# Fitting a nanobody to a LIM domain protein

A surface that mixes oily side chains with acids and bases poses a chemical problem: a binder must bury the former without leaving the latter cut off from water and unpaired. Our target, a LIM zinc-binding domain-containing protein from Acrobeloides nanus, has such a surface. All structures and binding outcomes here are computed, and none is measured.

Target: MFCSGPTIRTCKICEDKIDVIDDKVMIEGHDLHKKCFTCAICDTQLKLGGCAEDKLLKRQFGLMYFCPTHMLLNRDQKLDLLKKRFPVLEHLD

Starting nanobody: QVQLQESGGGLVQAGGSLRLSCAASGSSFHFRSRGWYRQAPGKEREQVAGIFGKRAEVYADSVKGRFTISRDNDTVYLQMNSLKPEDTAVYYCAAYMRDRSSGSPGKQYWGQGTQVTVSS

Predicted structure:
Amino acid sequence: MFCSGPTIRTCKICEDKIDVIDDKVMIEGHDLHKKCFTCAICDTQLKLGGCAEDKLLKRQFGLMYFCPTHMLLNRDQKLDLLKKRFPVLEHLD
Amino acid sequence: QVQLQESGGGLVQAGGSLRLSCAASGSSFHFRSRGWYRQAPGKEREQVAGIFGKRAEVYADSVKGRFTISRDNDTVYLQMNSLKPEDTAVYYCAAYMRDRSSGSPGKQYWGQGTQVTVSS
């Protein structure tokens, strides 16, 4: 038995555990499945140095990242596309 | 393959309460959003409640203050209080997710539905 207990890493995007066999990404103190490190709008796989956050959308919806194409959109444009991708957001606002 | 299964529907008198549950089964999942929708006969399916990420809860105006969505890891719930006859519908669980074992893009999944009938 070890002093820190099980080293269970939880993906900050999906909130599921990251198994030791899973590919993972660490960004800004967060652990993520590599498969969850995708653009919130188009689901394309991201890499460090090729992604961005939007601070207001993060505060409103939690952690999300945007690819180089979609990070250039303004907040309203990002939100419109998010509503199209995630029907649950249709009635938000 | 991902499967969503609703439970907790039934017949209840106006003013009563029901709690719906939706469990996901299959491979491990990467949820982005979960929600409840309903469809009354002859009507279009409409959103009732949803959760995006961990904290952004959304409710239809017709159910605000009466319905509460909540979740744990695998299960999403809809607590329905002060039920009215107009709440009568088939209620569907929905989730936007990616199967963890697949490289496929995320998509919206639907349950089979559970009937809620509110008698006057």

Numbering runs sequentially along each chain, not by an antibody scheme, and residues are the binder's unless labelled as the target's. The starting nanobody, our first lead, has no reliably modelled binding position.

## Candidate 1

H30L and S33L put leucines in CDR1, the first binding loop, where the old residues have no assignable contacts. If we introduce both, the prediction is looser binding. The binder still cannot be placed reliably, so we keep the start.

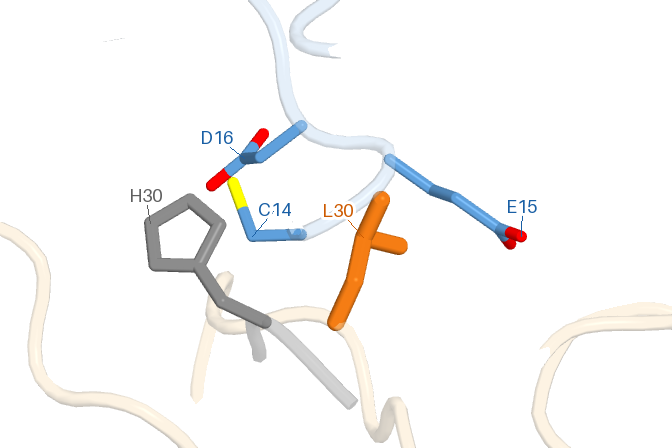
H30L near target C14, E15 and D16, with the old binder overlaid on the new pose (old side chain gray, new orange, target residues blue). Only one of the repeated predictions is pictured each time, with dashes for its possible hydrogen bonds; the text counts only contacts that most of the models share.

## Candidate 2

F29Y adds a hydroxyl in CDR1 and S101N an amide in CDR3, at positions without established partners. Expected consequence: preserved binding. Y29 only grazes target D16, and N101 target K35, perhaps too lightly to matter. The current lead stays.

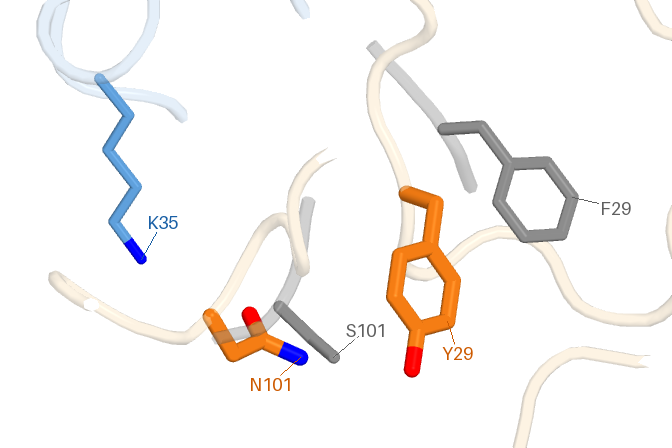
F29Y and S101N, with target K35.

## Candidate 3

We combine F29E in CDR1, I51M and V58S in CDR2, and R98Q in CDR3, again without known contacts. After these changes, the binder shows a predicted loss in affinity relative to the current lead. No dependable structure explains why.

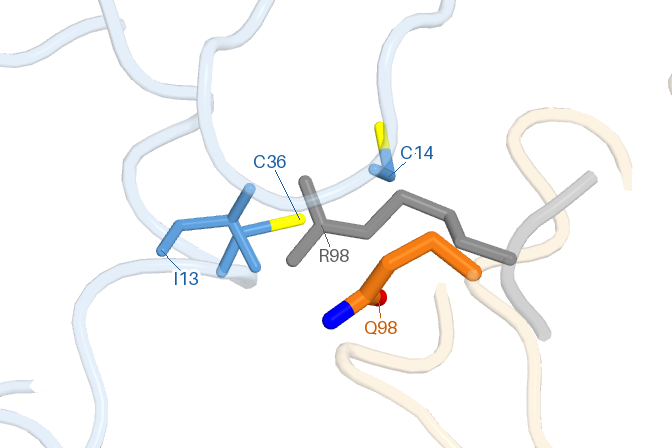
R98Q near target I13, C14 and C36, with the old binder overlaid on the new pose.

## Candidate 4

I51M recurs with G106H, which gives a CDR3 glycine a ring; neither old residue has an established partner. With both introduced, we expect looser binding. The placement remains uncertain, as does the cause.

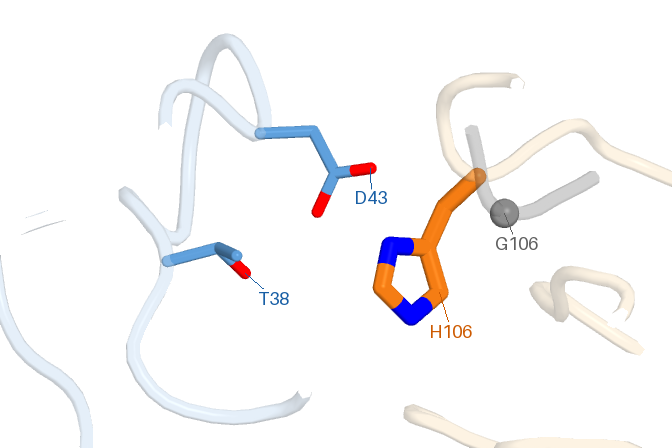
G106H, with target T38 and D43.

## Candidate 5

H30F and R32Y put uncharged aromatics at two CDR1 positions whose contacts are unknown. Modelled consequence: preserved binding. The binder still finds no convincing position, and the start remains the current lead.

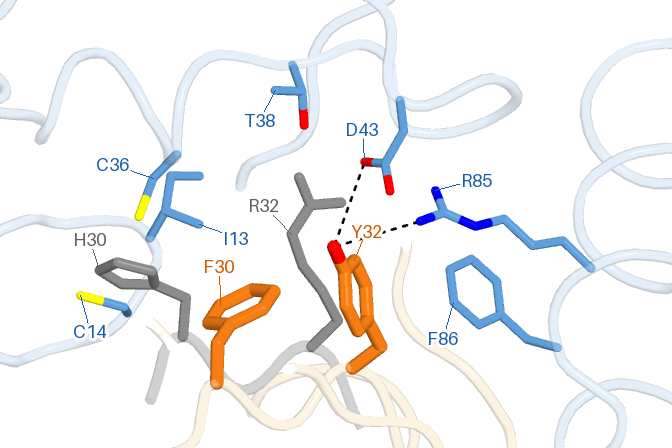
R32Y and H30F, with target residues including C14, C36 and F86.

## Candidate 6

H30Y and R32I in CDR1 join K54F and A56L in CDR2, all at positions without defined contacts. After these changes, the binder shows a computed gain in affinity over the current lead.

A defined interface appears. Y30 rests on target C14 and C36, I32 on target F86, F54 on target I13, C14 and E15, and L56 on target F61 and L92. Shedding two positive charges and adding nonpolar surface probably suits these largely hydrophobic partners, though no single change can be credited. All four carry forward.

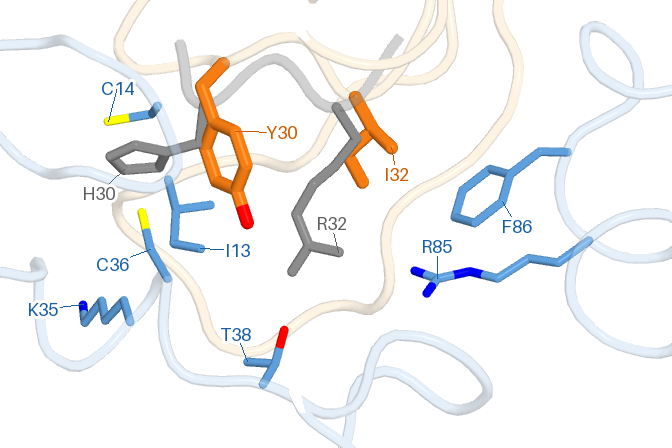
H30Y and R32I, with target residues including C14, C36 and F86.

## Candidate 7

R34I replaces a CDR1 arginine that brushes target V88. Y96H replaces a CDR3 tyrosine that hydrogen-bonds to target R85 and lies against target F86. If we introduce both, the model gives tighter binding.

I34 still brushes target V88, and H96 keeps the packing without the hydrogen bond. P105 now meets target D43, while F54 loses target I13 and R71 its salt bridge to target E15. These contacts do not readily explain the gain. Both changes carry forward.

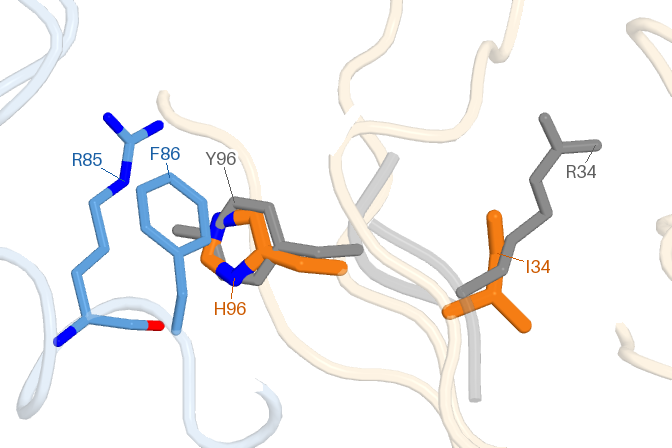
Y96H and R34I, with target R85 and F86.

## Candidate 8

L56A shortens the leucine touching target F61 and L92, and Q108F enlarges a CDR3 residue grazing target P87. Predicted consequence: weakened binding. F108 settles against target P87 and N73 hydrogen-bonds to target D16, but A56 no longer reaches target L92. The lost hydrophobic coverage may outweigh those additions.

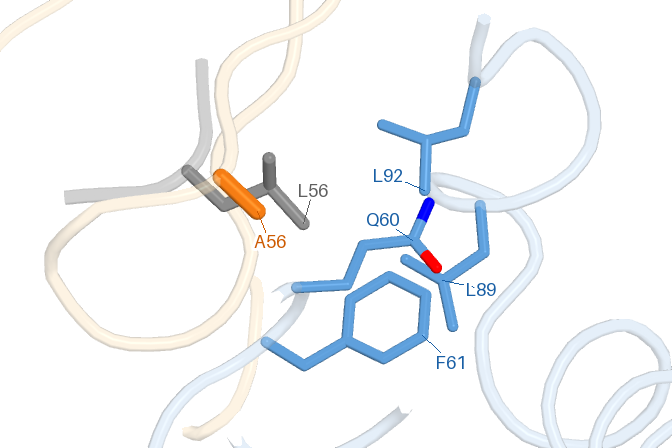
L56A, with target Q60, F61, L89 and L92.

## Candidate 9

I32Y enlarges a partner of target F86, while F52M removes a CDR2 ring nestled among target F61, M64, F86, V88 and L89. After both changes, the binder shows a large predicted loss in affinity. It can no longer be placed reliably. Tyrosine may crowd the interface, or flexible methionine may fill the hydrophobic cluster poorly.

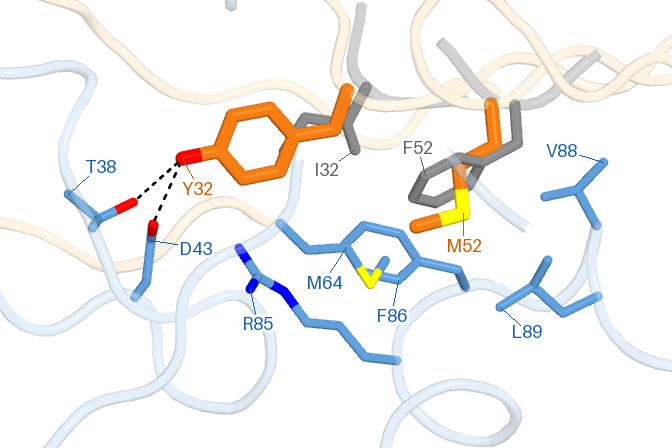
F52M and I32Y, with target residues including M64, F86, V88 and L89.

## Candidate 10

Y30A removes the ring covering target C14 and C36, and S33R replaces a serine lying against target V88. If we introduce the pair, we expect much looser binding. The defined pose disappears, plausibly through lost ring packing or a bulky charge forced beside valine.

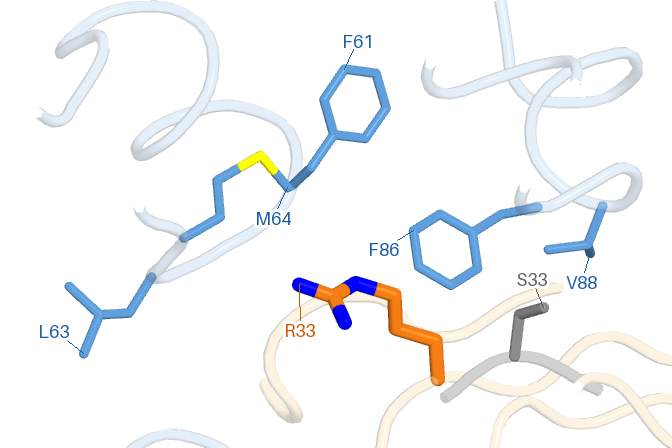
S33R, with target F61, L63, M64, F86 and V88.

## Candidate 11

The changes are Y30R, R55Q, V58F and S104R. Y30 covers the two target cysteines, R55 in CDR2 has no steady partner, V58 touches target L92, and S104 in CDR3 skims target D43. Computed consequence: greatly weakened binding.

R30 keeps target C14 and forms a salt bridge with target D16, but loses target C36. F58 spreads over target V88, L89 and L92, while Q55 and R104 gain nothing. R100 stops packing against target D16 and H33, suggesting that R30 may displace it.

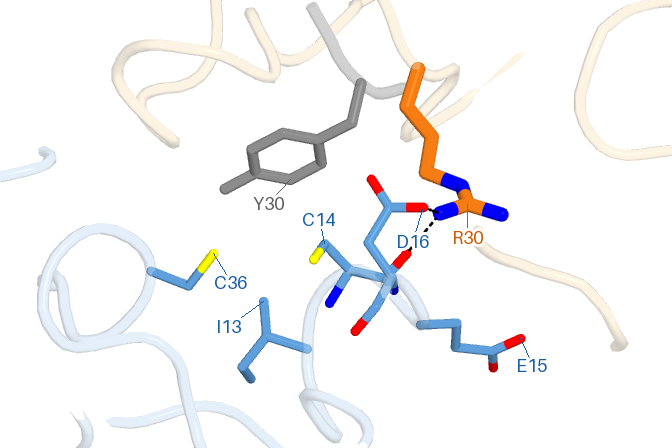
Y30R, with target I13, C14, E15, D16 and C36.

## Candidate 12

L56D puts an acid where leucine meets target F61 and L92. R98Y replaces an arginine that forms a salt bridge with target D43 and a hydrogen bond to the backbone of target K35. After these changes, modelled affinity falls far below the current lead's. No trustworthy pose remains; burying a carboxylate and breaking an ion pair are both plausible causes.

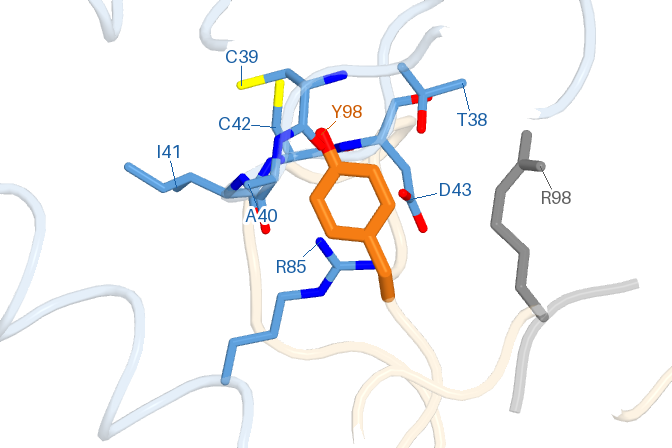
R98Y near target residues including T38, D43 and R85, with the variant overlaid on the earlier design's pose.

## Candidate 13

F31I in CDR1 and S102T in CDR3 alter residues with no lasting target contact. If we introduce them, predicted binding tightens. Neither new residue engages the target steadily, and R100 loses its packing against target D16, so contacts do not explain the gain. An effect on loop shape is possible. Both changes carry forward.

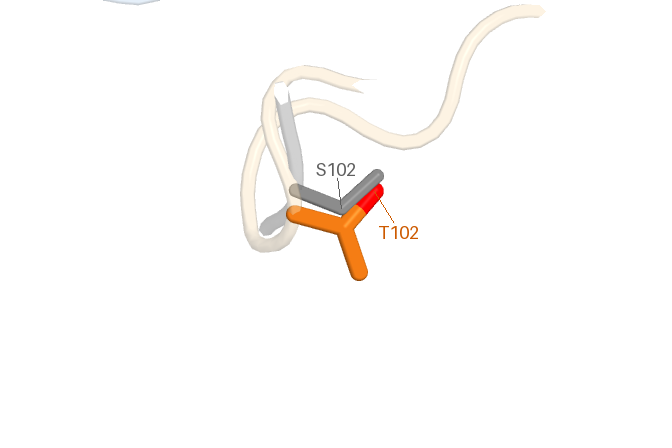
S102T, with no target residue close enough to draw.

## Candidate 14

Y30F removes the hydroxyl from the ring on target C14 and C36, and S101E adds an acid where serine grazes target K35. Expected consequence: weakened binding. Both positions keep their contacts, but R100 leaves target C36. Either the missing hydroxyl or the neighbouring charge may shift that arginine.

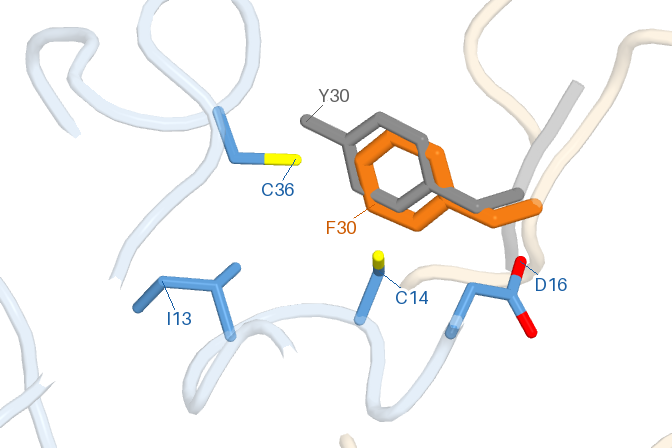
Y30F, with target I13, C14, D16 and C36.

## Candidate 15

Y30H shrinks the same ring. R100E reverses a CDR3 charge that pairs with target D16 and lies along target H33, K35 and C36. After both changes, the binder shows a computed loss in affinity.

H30 retains only target C14, and E100 pairs with target K35. R98 trades its hydrogen bond from target K35 to target T38 and approaches the like charge of target R85, while F52 loses target V88. The new salt bridge apparently cannot offset these disturbances.

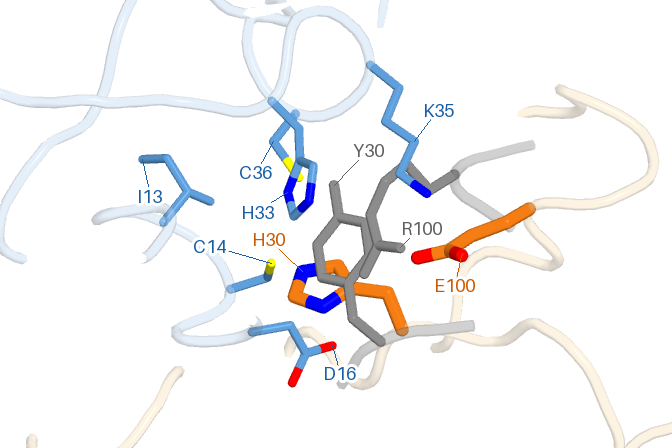
R100E and Y30H, with target residues including C14, D16, K35 and C36.

## Candidate 16

G50S adds a CDR2 side chain where glycine just reaches target V88, and Q108H replaces a glutamine now resting on target P87. If we introduce both, the prediction is much looser binding.

S50 presses against target V88, while S33 and F52 lose it. H108 has no steady partner, and R98 replaces P105 in packing against target D43. Serine may wedge the surfaces apart, although the lost glutamine contact could also matter.

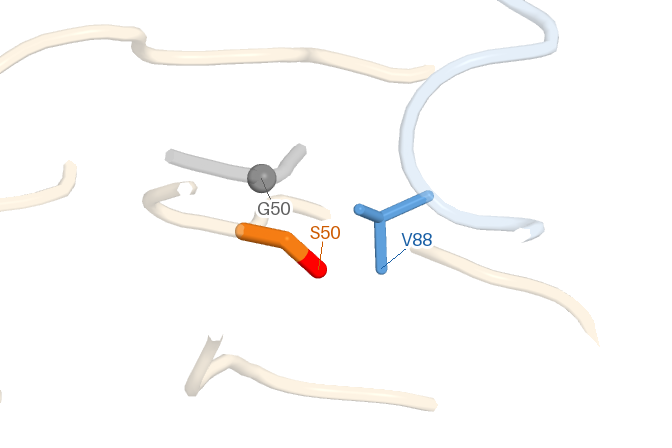
G50S, with target V88.

## Candidate 17

Y30R replaces the ring on the target cysteines, and P105A removes a CDR3 proline lying against target D43. Modelled consequence: greatly weakened binding.

R30 only hydrogen-bonds to the backbone of target C14, and A105 merely skims target D43 and R85. R100 gains a backbone hydrogen bond to target K35 but loses target H33 and C36, and F52 loses target V88. Lost ring packing and a more flexible loop may both contribute.

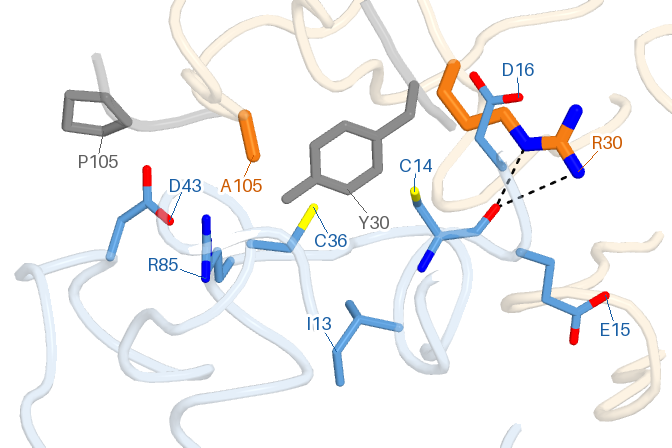
Y30R and P105A, with target residues including C14, C36, D43 and R85.

## Candidate 18

F52I replaces the ring among target F61, M64, F86, V88 and L89, while S101D alters the serine grazing target K35. After these changes, expected affinity lies far below the current lead's. The binder's placement becomes uncertain. Isoleucine may be too small for the cluster, though the added acid could share responsibility.

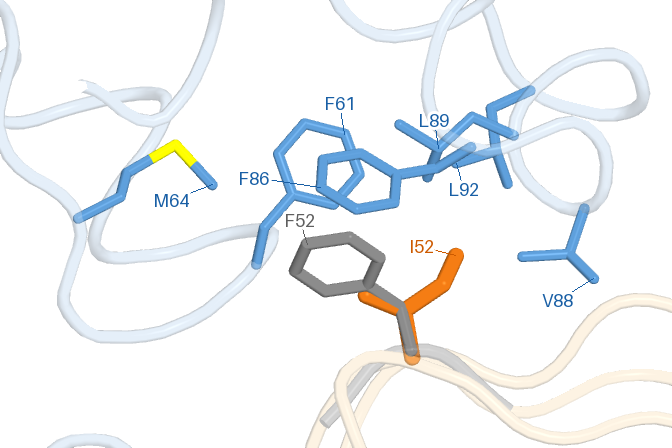
F52I, with target F61, M64, F86, V88, L89 and L92.

## What this target wants from a binder

The best design is candidate 13, carrying H30Y, F31I, R32I, R34I, K54F, A56L, Y96H and S102T. It is predicted to bind far better than the start, with moderate confidence in its interface.

Final sequence: QVQLQESGGGLVQAGGSLRLSCAASGSSFYIISIGWYRQAPGKEREQVAGIFGFRLEVYADSVKGRFTISRDNDTVYLQMNSLKPEDTAVYYCAAHMRDRSTGSPGKQYWGQGTQVTVSS

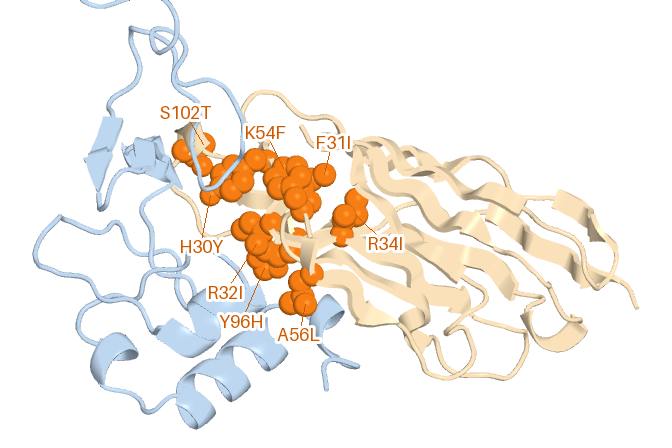
The final complex, with the target pale blue, the binder pale orange and side chains that differ from the start as orange spheres.

The predictions favor hydrophobic coverage of the patch around target F61, F86, V88 and L92: an aromatic F52, supported by aliphatic I32, L56 and V58. Framework Y37 and Q47 hydrogen-bond to the backbone of target V88. Over target C14 and C36, the favored residue is tyrosine at 30, with F54 nearby against target E15. Positive charge suits positions with acidic partners, R98 for target D43 and R100 for target D16, while H96, P105 and Q108 add packing.

Because changes always come in groups, these preferences remain inferences. The predictions favor keeping positions 33 and 50 small, and avoiding charge at 30 or 56, acids at 100 or 101, and loss of the rings at 30 and 52.